Side-chain requirements of a nanobody interface with Atg8a

The target was autophagy-related protein 8a (Atg8a), a member of a ubiquitin-like family that acts in autophagosome formation.

Its sequence was: MKFQYKEEHAFEKRRAEGDKIRRKYPDRVPVIVEKAPKARIGDLDKKKYLVPSDLTVGQFYFLIRKRIHLRPEDALFFFVNNVIPPTSATMGSLYQEHHEEDYFLYIAYSDENVYGMAKIN

The starting binder was a nanobody of 120 residues: EVQLVESGGGLVQPGGSLRLSCTTSTSISDLYYIGWYRQAPGKQRELVASIIWGRPPKYADSMKGRFTISRDNARNTVFLEMNNLTTEDTAVYYCNAEPLLASWDNVDYWGQGTQVTVSS

The two are predicted to dock like this:
Amino acid sequence: MKFQYKEEHAFEKRRAEGDKIRRKYPDRVPVIVEKAPKARIGDLDKKKYLVPSDLTVGQFYFLIRKRIHLRPEDALFFFVNNVIPPTSATMGSLYQEHHEEDYFLYIAYSDENVYGMAKIN
Amino acid sequence: EVQLVESGGGLVQPGGSLRLSCTTSTSISDLYYIGWYRQAPGKQRELVASIIWGRPPKYADSMKGRFTISRDNARNTVFLEMNNLTTEDTAVYYCNAEPLLASWDNVDYWGQGTQVTVSS
């Protein structure tokens, strides 16, 4: 999956930031959250977030819905390494399994259930 | 962004009681951390009491059962009940909060503080 944050920031700078934030907030996980390509959904105002390790993916889903002002009928899907994570997983377990070498977890979001798919009217 | 407004400070006699309020601009259920701190003149700011999401309240050892932190989710308000006050409790009291979904450039927020003065 392609993230603008990685294109805009050198690996060693990202790793230094991730290492520092993990030490400062050991019971939180650092995540990069970006809109998937061709997604027709609202934007987040920021890319870099901290969330509690005990937060479930389902709870994270509702927090993101509120942040981008989605209506109840609007679709939202998350992708981690091209896979939709289960809602019962914790952000901590997702981070442990999928964090990158820069100590970030990378999450894409879309209105479609296939990464990079455009909505067809 | 979270805005915090403290109230309920004032002048109280030794042995008295006071209840401070911290009203938040967001739902308390969306907060990871909310806490009360105080700073007396010439001293460092110190933790008084806090609530971490999913955890019971915590208190500084020096408070020893005199202070109680509580919340009213319907009013987006967190309270600090202070009992058996002494002149050593004179300080500006601050509310501090961290959201569940925090951005890196603004992890926590502070109120402007409310003055508590314990004097005969």
């Amino acid at each position: 999956m392609k993230f603008q944050y990685k294109e805009e920031h050198a690996f060693e700078k990202r790793r230094a930031e991730g290492d520092k934030i993990r030490r400062k907030y050991p019971d939180r996980v650092p995540v990069i959250v970006e809109k998937a390509p061709k997604a027709r959904i609202g934007d987040l105002d920021k890319k870099k977030y901290l969330v509690p390790s005990d937060l479930t993916v389902g709870q994270f889903y509702f927090l993101i819905r509120k942040r981008i002002h989605l209506r109840p009928e609007d679709a939202l899907f998350f992708f981690v390494n091209n896979v939709i994570p289960p809602t019962s997983a914790t952000m901590g377990s997702l981070y442990q399994e999928h964090h990158e070498e820069d100590y970030f977890l990378y999450i894409a979001y879309s209105d479609e259930n296939v990464y990079g798919m455009a909505k067809i009217n | 962004e979270v805005q915090l407004v403290e109230s309920g400070g004032g002048l109280v006699q030794p042995g008295g009681s006071l209840r401070l309020s911290c009203t938040t601009s967001t739902s308390i259920s969306d907060l990871y951390y909310i806490g009360w701190y105080r700073q007396a003149p010439g001293k460092q700011r110190e933790l008084v009491a806090s609530i971490i999401w999913g955890r019971p309240p915590k208190y500084a050892d020096s408070m020893k059962g005199r202070f109680t932190i509580s919340r009213d989710n319907a009013r987006n308000t967190v309270f600090l009940e202070m009992n058996n006050l002494t002149t050593e409790d004179t300080a500006v009291y601050y509310c501090n909060a961290e959201p569940l979904l925090a951005s890196w450039d603004n992890v926590d927020y502070w109120g402007q503080g409310t003055q508590v003065t314990v004097s005969s």

On the target, the site spanned the strand from Lys48 to Pro52, a neighbouring strand bearing Arg28 and Pro30, and helices carrying Glu17 and Ile21 on one side and Phe60 to Arg67 on the other. Residues are numbered sequentially along each chain, without an antibody numbering scheme. All structures were predicted and all outcomes calculated from their interfaces; nothing was measured.

The first variant changed Glu98 to Asp and Leu100 to Phe in the binder's third complementarity-determining loop (CDR3), and predicted binding was weaker. Residue 98 only grazed the target's Arg28 in either form. Phe100 gained a backbone hydrogen bond to Arg28 and reached Leu55 but left Pro52, while the binder's Trp53 lost Asp54 and Leu55. The ring may have crowded its neighbours.

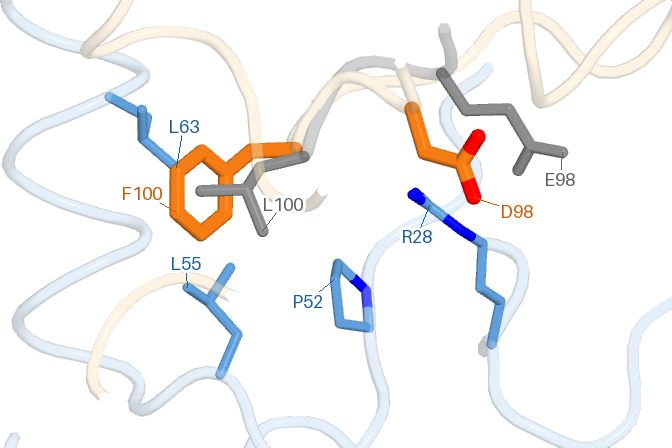
Leu100 to Phe and Glu98 to Asp, with old side chains in gray, new ones in orange and target Arg28, Pro52, Leu55 and Leu63 in blue. Each close-up shows one of several predicted models, with close polar atoms joined by dashes; some don't hold up in repeat predictions, and the text doesn't count them.

With Leu100 to Tyr and Leu101 to Ile, the modelled interface deteriorated sharply. Tyr100 behaved much as phenylalanine had. Leu101 had nestled among the target's Tyr49, Phe60, Leu63, Ile64 and Arg67, whereas isoleucine no longer reached the last two. Branching closer to the backbone may fit this hydrophobic pocket poorly, although the substitutions were not separated.

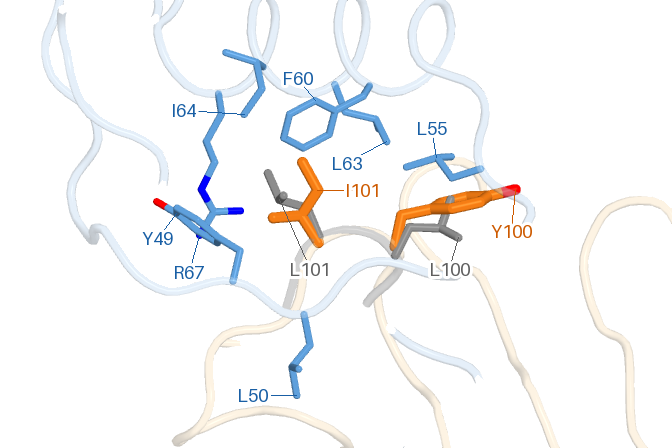
Leu101 to Ile and Leu100 to Tyr, with target Tyr49, Leu55, Phe60, Leu63, Ile64 and Arg67.

Changing Asp105 to Tyr in CDR3 was expected to reduce affinity. The aspartate had only brushed the target's Lys46, and tyrosine formed hydrogen bonds with Glu17 and Lys48. However, the binder's Trp104 lost its backbone hydrogen bond to Lys48, and removing a negative charge near these lysines may also have been costly.

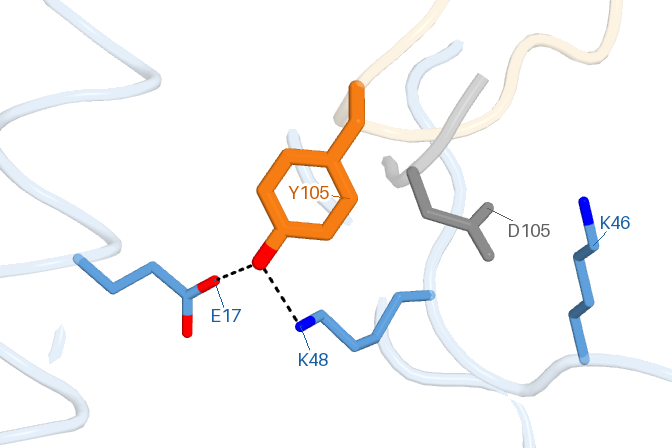
Asp105 to Tyr, with target Glu17, Lys46 and Lys48.

Ala102 to Val, also in CDR3, left predicted binding essentially unchanged. Both residues made a backbone hydrogen bond with the target's Leu50, which suggests that the main chain mattered most here. Nearby, Trp104 lost its bond to Lys48 and gained one to Glu17. The starting nanobody remained the best design so far.

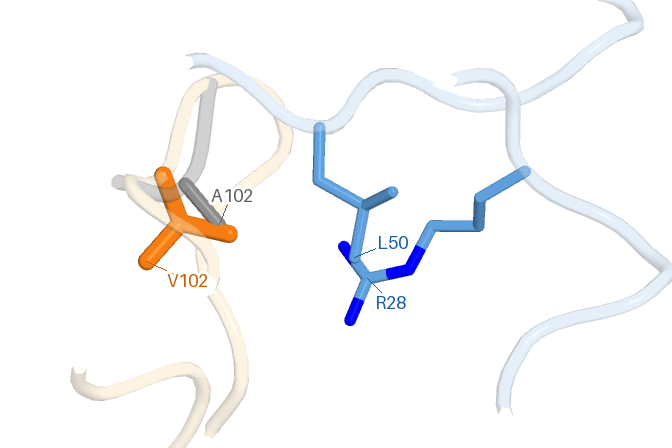
Ala102 to Val, with target Arg28 and Leu50.

The next variant paired Tyr32 to Phe in CDR1 with Leu101 to His and was far inferior by the score. It could not be placed reliably on the target. Tyr32 had rested against the target's Arg28 and Pro52, but burying polar histidine in the hydrophobic pocket of Leu101 seems the likelier difficulty.

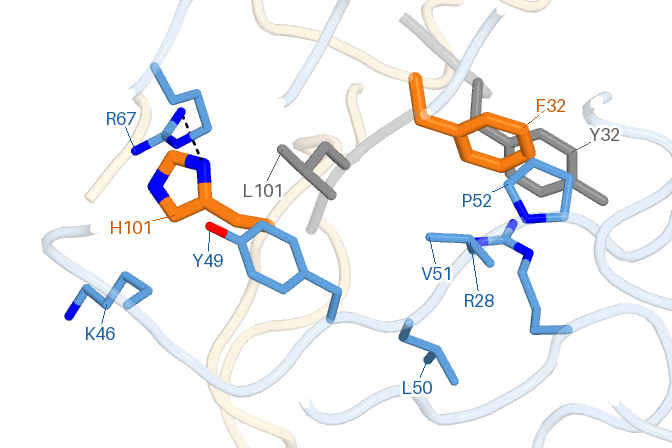
Leu101 to His and Tyr32 to Phe, with target Arg28, Tyr49, Leu50, Pro52 and Arg67.

When Tyr33 was changed to Phe in CDR1, the modelled interface improved. Neither residue touched the target consistently, so any effect of removing the hydroxyl was presumably indirect. The binder's Trp104 gained a hydrogen bond to Glu17 and contact with Ile32, while backbone bonds to Arg28 and Lys48 were lost. These shifts did not clearly explain the gain. Phe33 was carried forward.

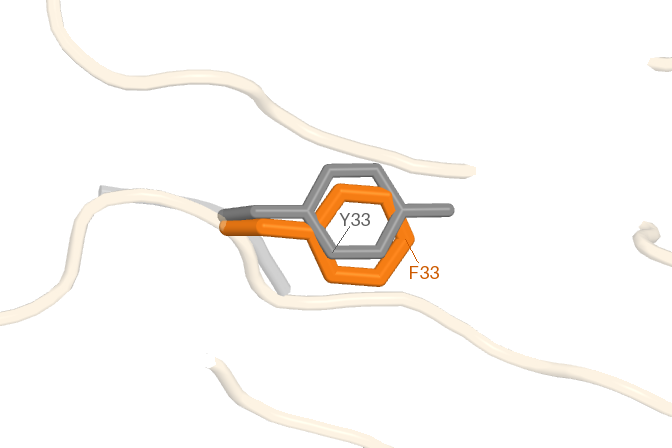
Tyr33 to Phe, with no target residue close enough to be drawn.

A variant combining Asp30 to Lys in CDR1 with Ser103 to Arg, Asp105 to Glu and Val107 to Ile in CDR3 was predicted to bind more weakly. The salt bridges from Asp30 to the target's Lys66 and from Asp105 to Lys48 disappeared. Arg103 paired with Asp45 but brought positive charge close to Lys46 and Arg67. These electrostatic changes may have outweighed the wider reach of Ile107, which added Arg28 and Leu50 to its contact with Tyr25.

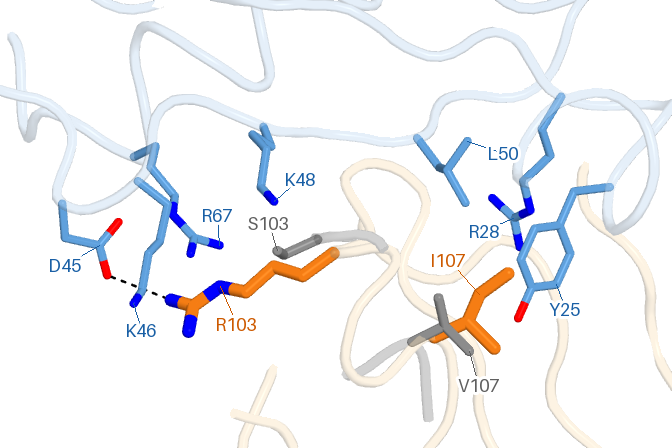
Ser103 to Arg and Val107 to Ile, with target Tyr25, Arg28, Asp45, Lys46, Leu50 and Arg67.

Trp53 to Arg in CDR2, together with Glu98 to Gln, Ser103 to Val and Trp104 to Ile, was expected to enhance affinity. Ile104 gave up the tryptophan's contacts with the target's Glu17 and Ile32, but still occupied the pocket lined by Ile21, Pro30, Leu50 and Phe104, and restored the backbone hydrogen bond with Lys48. Val103 lay against Lys46 and Tyr49. Gln98 replaced a salt bridge to Arg28 with a hydrogen bond, and Arg53 lost the tryptophan's hold around Pro52.

Valine and isoleucine favor an extended backbone and may have helped CDR3 lie along the target's strand, though no single substitution could be credited. All four entered the best design so far.

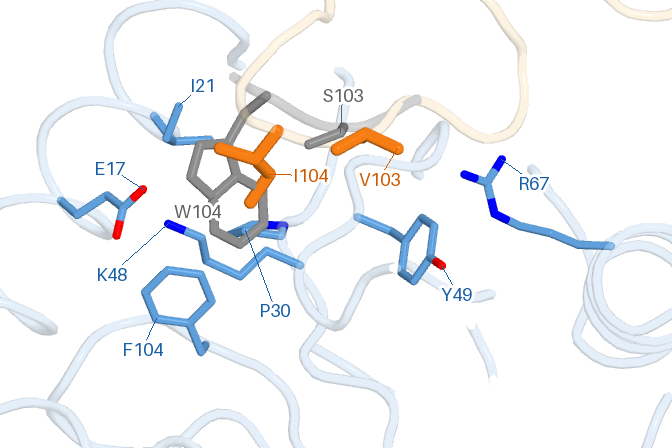
Trp104 to Ile and Ser103 to Val, with target Glu17, Ile21, Pro30, Lys48, Tyr49 and Phe104.

Predicted binding was much weaker after Leu100 to Gln and Ala102 to Pro, and no dependable binding arrangement emerged. Proline lacks the amide hydrogen that backbone pairing with the target's Leu50 may require, while glutamine put a polar group where leucine had covered Pro52. Either could have unseated the loop.

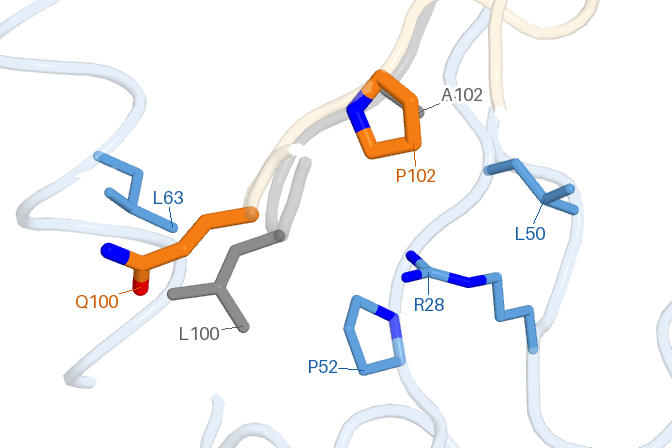
Leu100 to Gln and Ala102 to Pro, with target Arg28, Leu50, Pro52 and Leu63.

Lys58 to Gln in CDR2 made no appreciable difference to the score. Neither side chain engaged the target steadily, consistent with a position outside the interface, and lysine was retained.

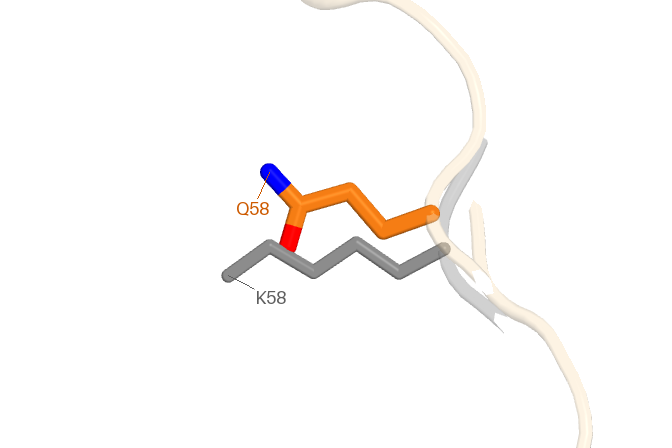
Lys58 to Gln, with no target residue close enough to be drawn.

The modelled interface deteriorated with Arg55 to Gly in CDR2 and Leu101 to Ala. Arg55 had only skimmed the target's Asp27 and Asp54. Alanine kept contact with Leu63 but lost Tyr49, Phe60 and Ile64, probably leaving the pocket underfilled. Backbone hydrogen bonds from the binder's Pro99 and Leu100 to Arg28 also disappeared.

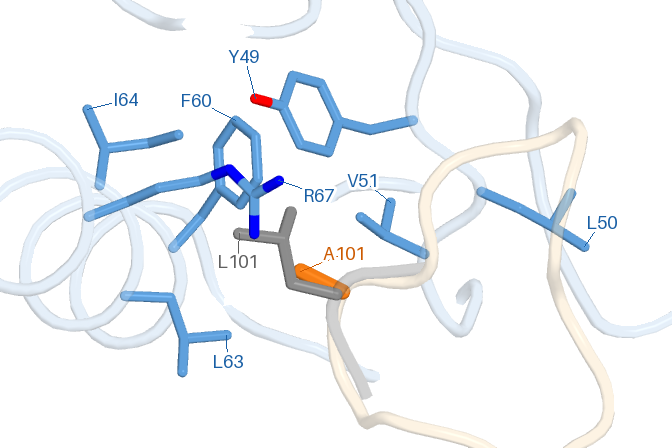
Leu101 to Ala, with target Tyr49, Phe60, Leu63, Ile64 and Arg67.

Tyr32 to Arg with Leu100 to Trp was expected to reduce affinity greatly. Arg32 formed salt bridges with the target's Asp27 and Asp54, and Trp100 spread onto Leu55 and Leu63. Yet the tyrosine's contact with Arg28 was lost, as were the hydrogen bond of Gln98 to Arg28 and the contact of Ile104 with Pro30. The new side chains may have gained their partners by displacing CDR3.

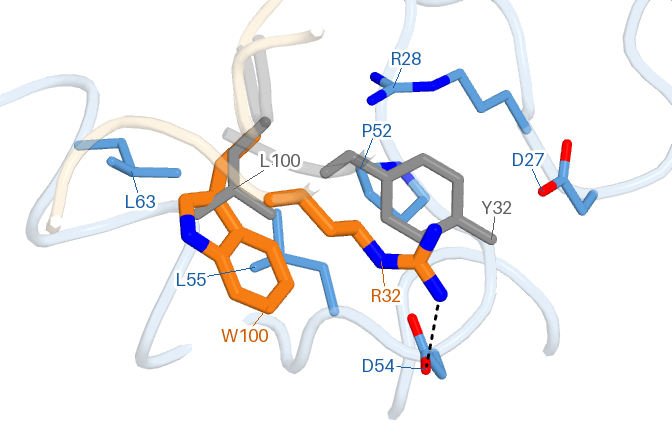
Leu100 to Trp and Tyr32 to Arg, with target Asp27, Arg28, Pro52, Asp54, Leu55 and Leu63.

Asp30 to Leu on its own left predicted affinity about level. A salt bridge with the target's Lys66 gave way to glancing contact with Leu63 and Lys66, suggesting that the ion pair contributed little. The substitution was not adopted.

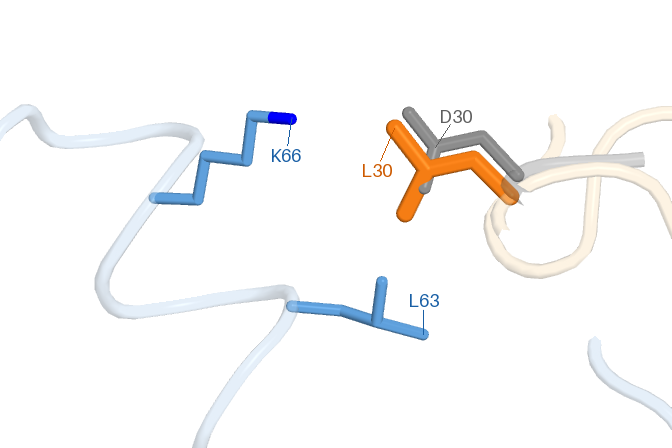
Asp30 to Leu, with target Leu63 and Lys66.

Tyr32 to Trp with Val103 to Gln also scored about the same as the best design so far. Trp32 lost a hydrogen bond to the target's Asp27 but still covered Asp27, Arg28 and Pro52, and Gln103 lay against Lys46 and Tyr49 as valine had. Both positions appeared to tolerate some change when these contacts were preserved.

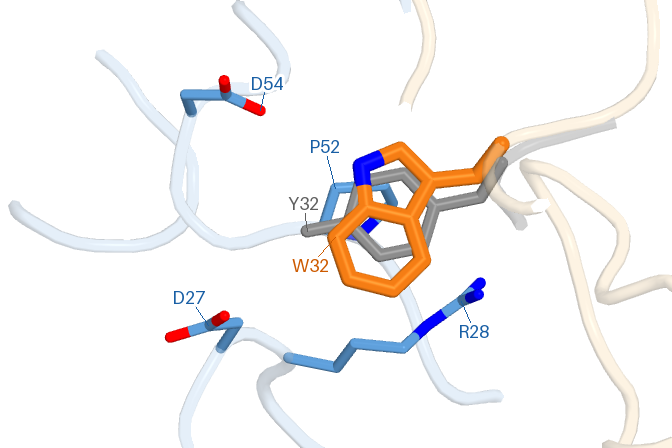
Tyr32 to Trp, with target Asp27, Arg28, Pro52 and Asp54.

Combining Asp30 to Leu with Val107 to Ile gave a variant predicted to bind more tightly. Leu30 rested against the target's Lys66, and Ile107 kept Tyr25 but lost Leu50. The binder's Asp105 regained its salt bridge with Lys48, although hydrogen bonds to Arg28 and Tyr25 were lost. Since Leu30 alone had been neutral, the gain probably came from Ile107 or the combination, but the contacts offered no clear reason. Both substitutions were kept.

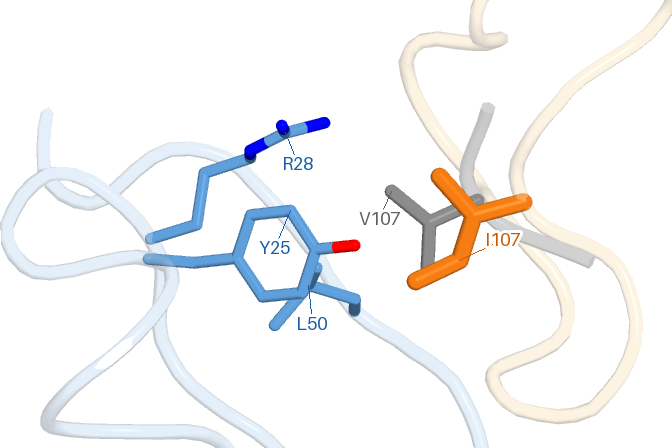
Val107 to Ile, with target Tyr25, Arg28 and Leu50.

With Leu30 to Ser and Ala102 to Tyr, predicted binding was far weaker and the binder's placement became uncertain. Serine removed the leucine that had lain against the target's Lys66. Because position 30 had already accepted very different residues, the more plausible cause was a bulky ring at 102 obstructing backbone pairing with Leu50.

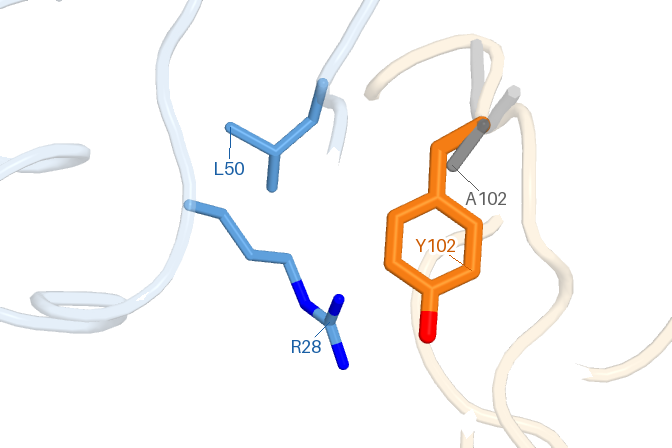
Ala102 to Tyr, with target Arg28 and Leu50.

A variant carrying Leu30 to Asp, Tyr32 to Phe, Val103 to Pro and Ile107 to Pro was markedly inferior by the score. Asp30 recovered the salt bridge with the target's Lys66, Phe32 and Pro103 kept their predecessors' partners, and Pro107 largely withdrew from Tyr25. Such modest changes hardly explained so large a loss, though the prolines may have strained CDR3.

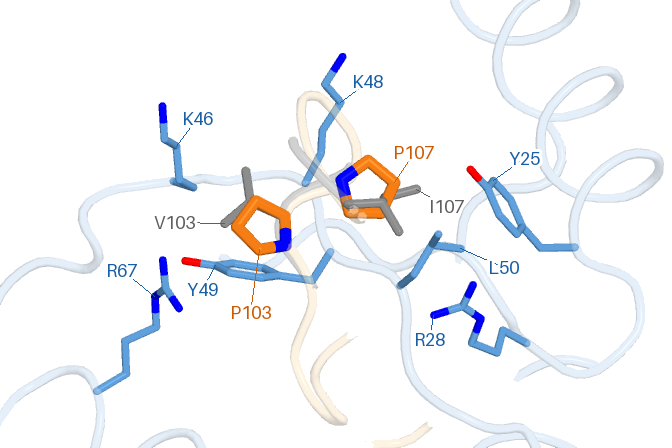
Val103 to Pro and Ile107 to Pro, with target Tyr25, Lys46, Lys48 and Tyr49.

The best design overall therefore carried Leu30, Phe33, Arg53, Gln98, Val103, Ile104 and Ile107. It was far superior to the starting nanobody by the score, and its interface was predicted with confidence.

Its sequence was: EVQLVESGGGLVQPGGSLRLSCTTSTSISLLYFIGWYRQAPGKQRELVASIIRGRPPKYADSMKGRFTISRDNARNTVFLEMNNLTTEDTAVYYCNAQPLLAVIDNIDYWGQGTQVTVSS

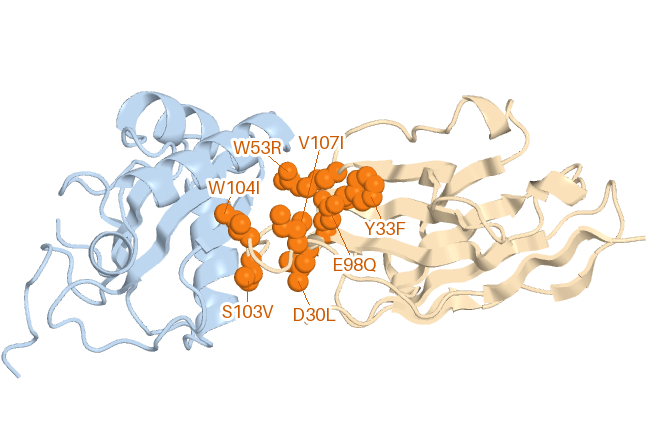
The final complex, with the target in pale blue, the binder in pale orange and side chains that differ from the start as orange spheres.

Taken together, the predictions favored a CDR3 that paired its backbone with the target's Leu50 and Lys48, through binder positions 102 and 104, and filled a hydrophobic pocket on each side. Leucine at 101 suited the pocket of Tyr49, Phe60, Leu63 and Ile64, and isoleucine at 104 sufficed for that of Ile21, Pro30 and Leu50. Position 102 accepted alanine or valine. Around this core, the models favored leucine at 100 over Pro52, an aromatic residue at 32 against Arg28, an uncharged residue at 103, aspartate at 105 near Lys48 and isoleucine at 107 against Tyr25.

The predictions argued against aromatic or polar residues at 100, replacing Leu101, a bulky ring at 102, new prolines in CDR3 and positive charge near the target's Lys46 and Arg67, although these were all tested alongside other substitutions. Additional salt bridges or hydrogen bonds were no assurance of stronger predicted binding.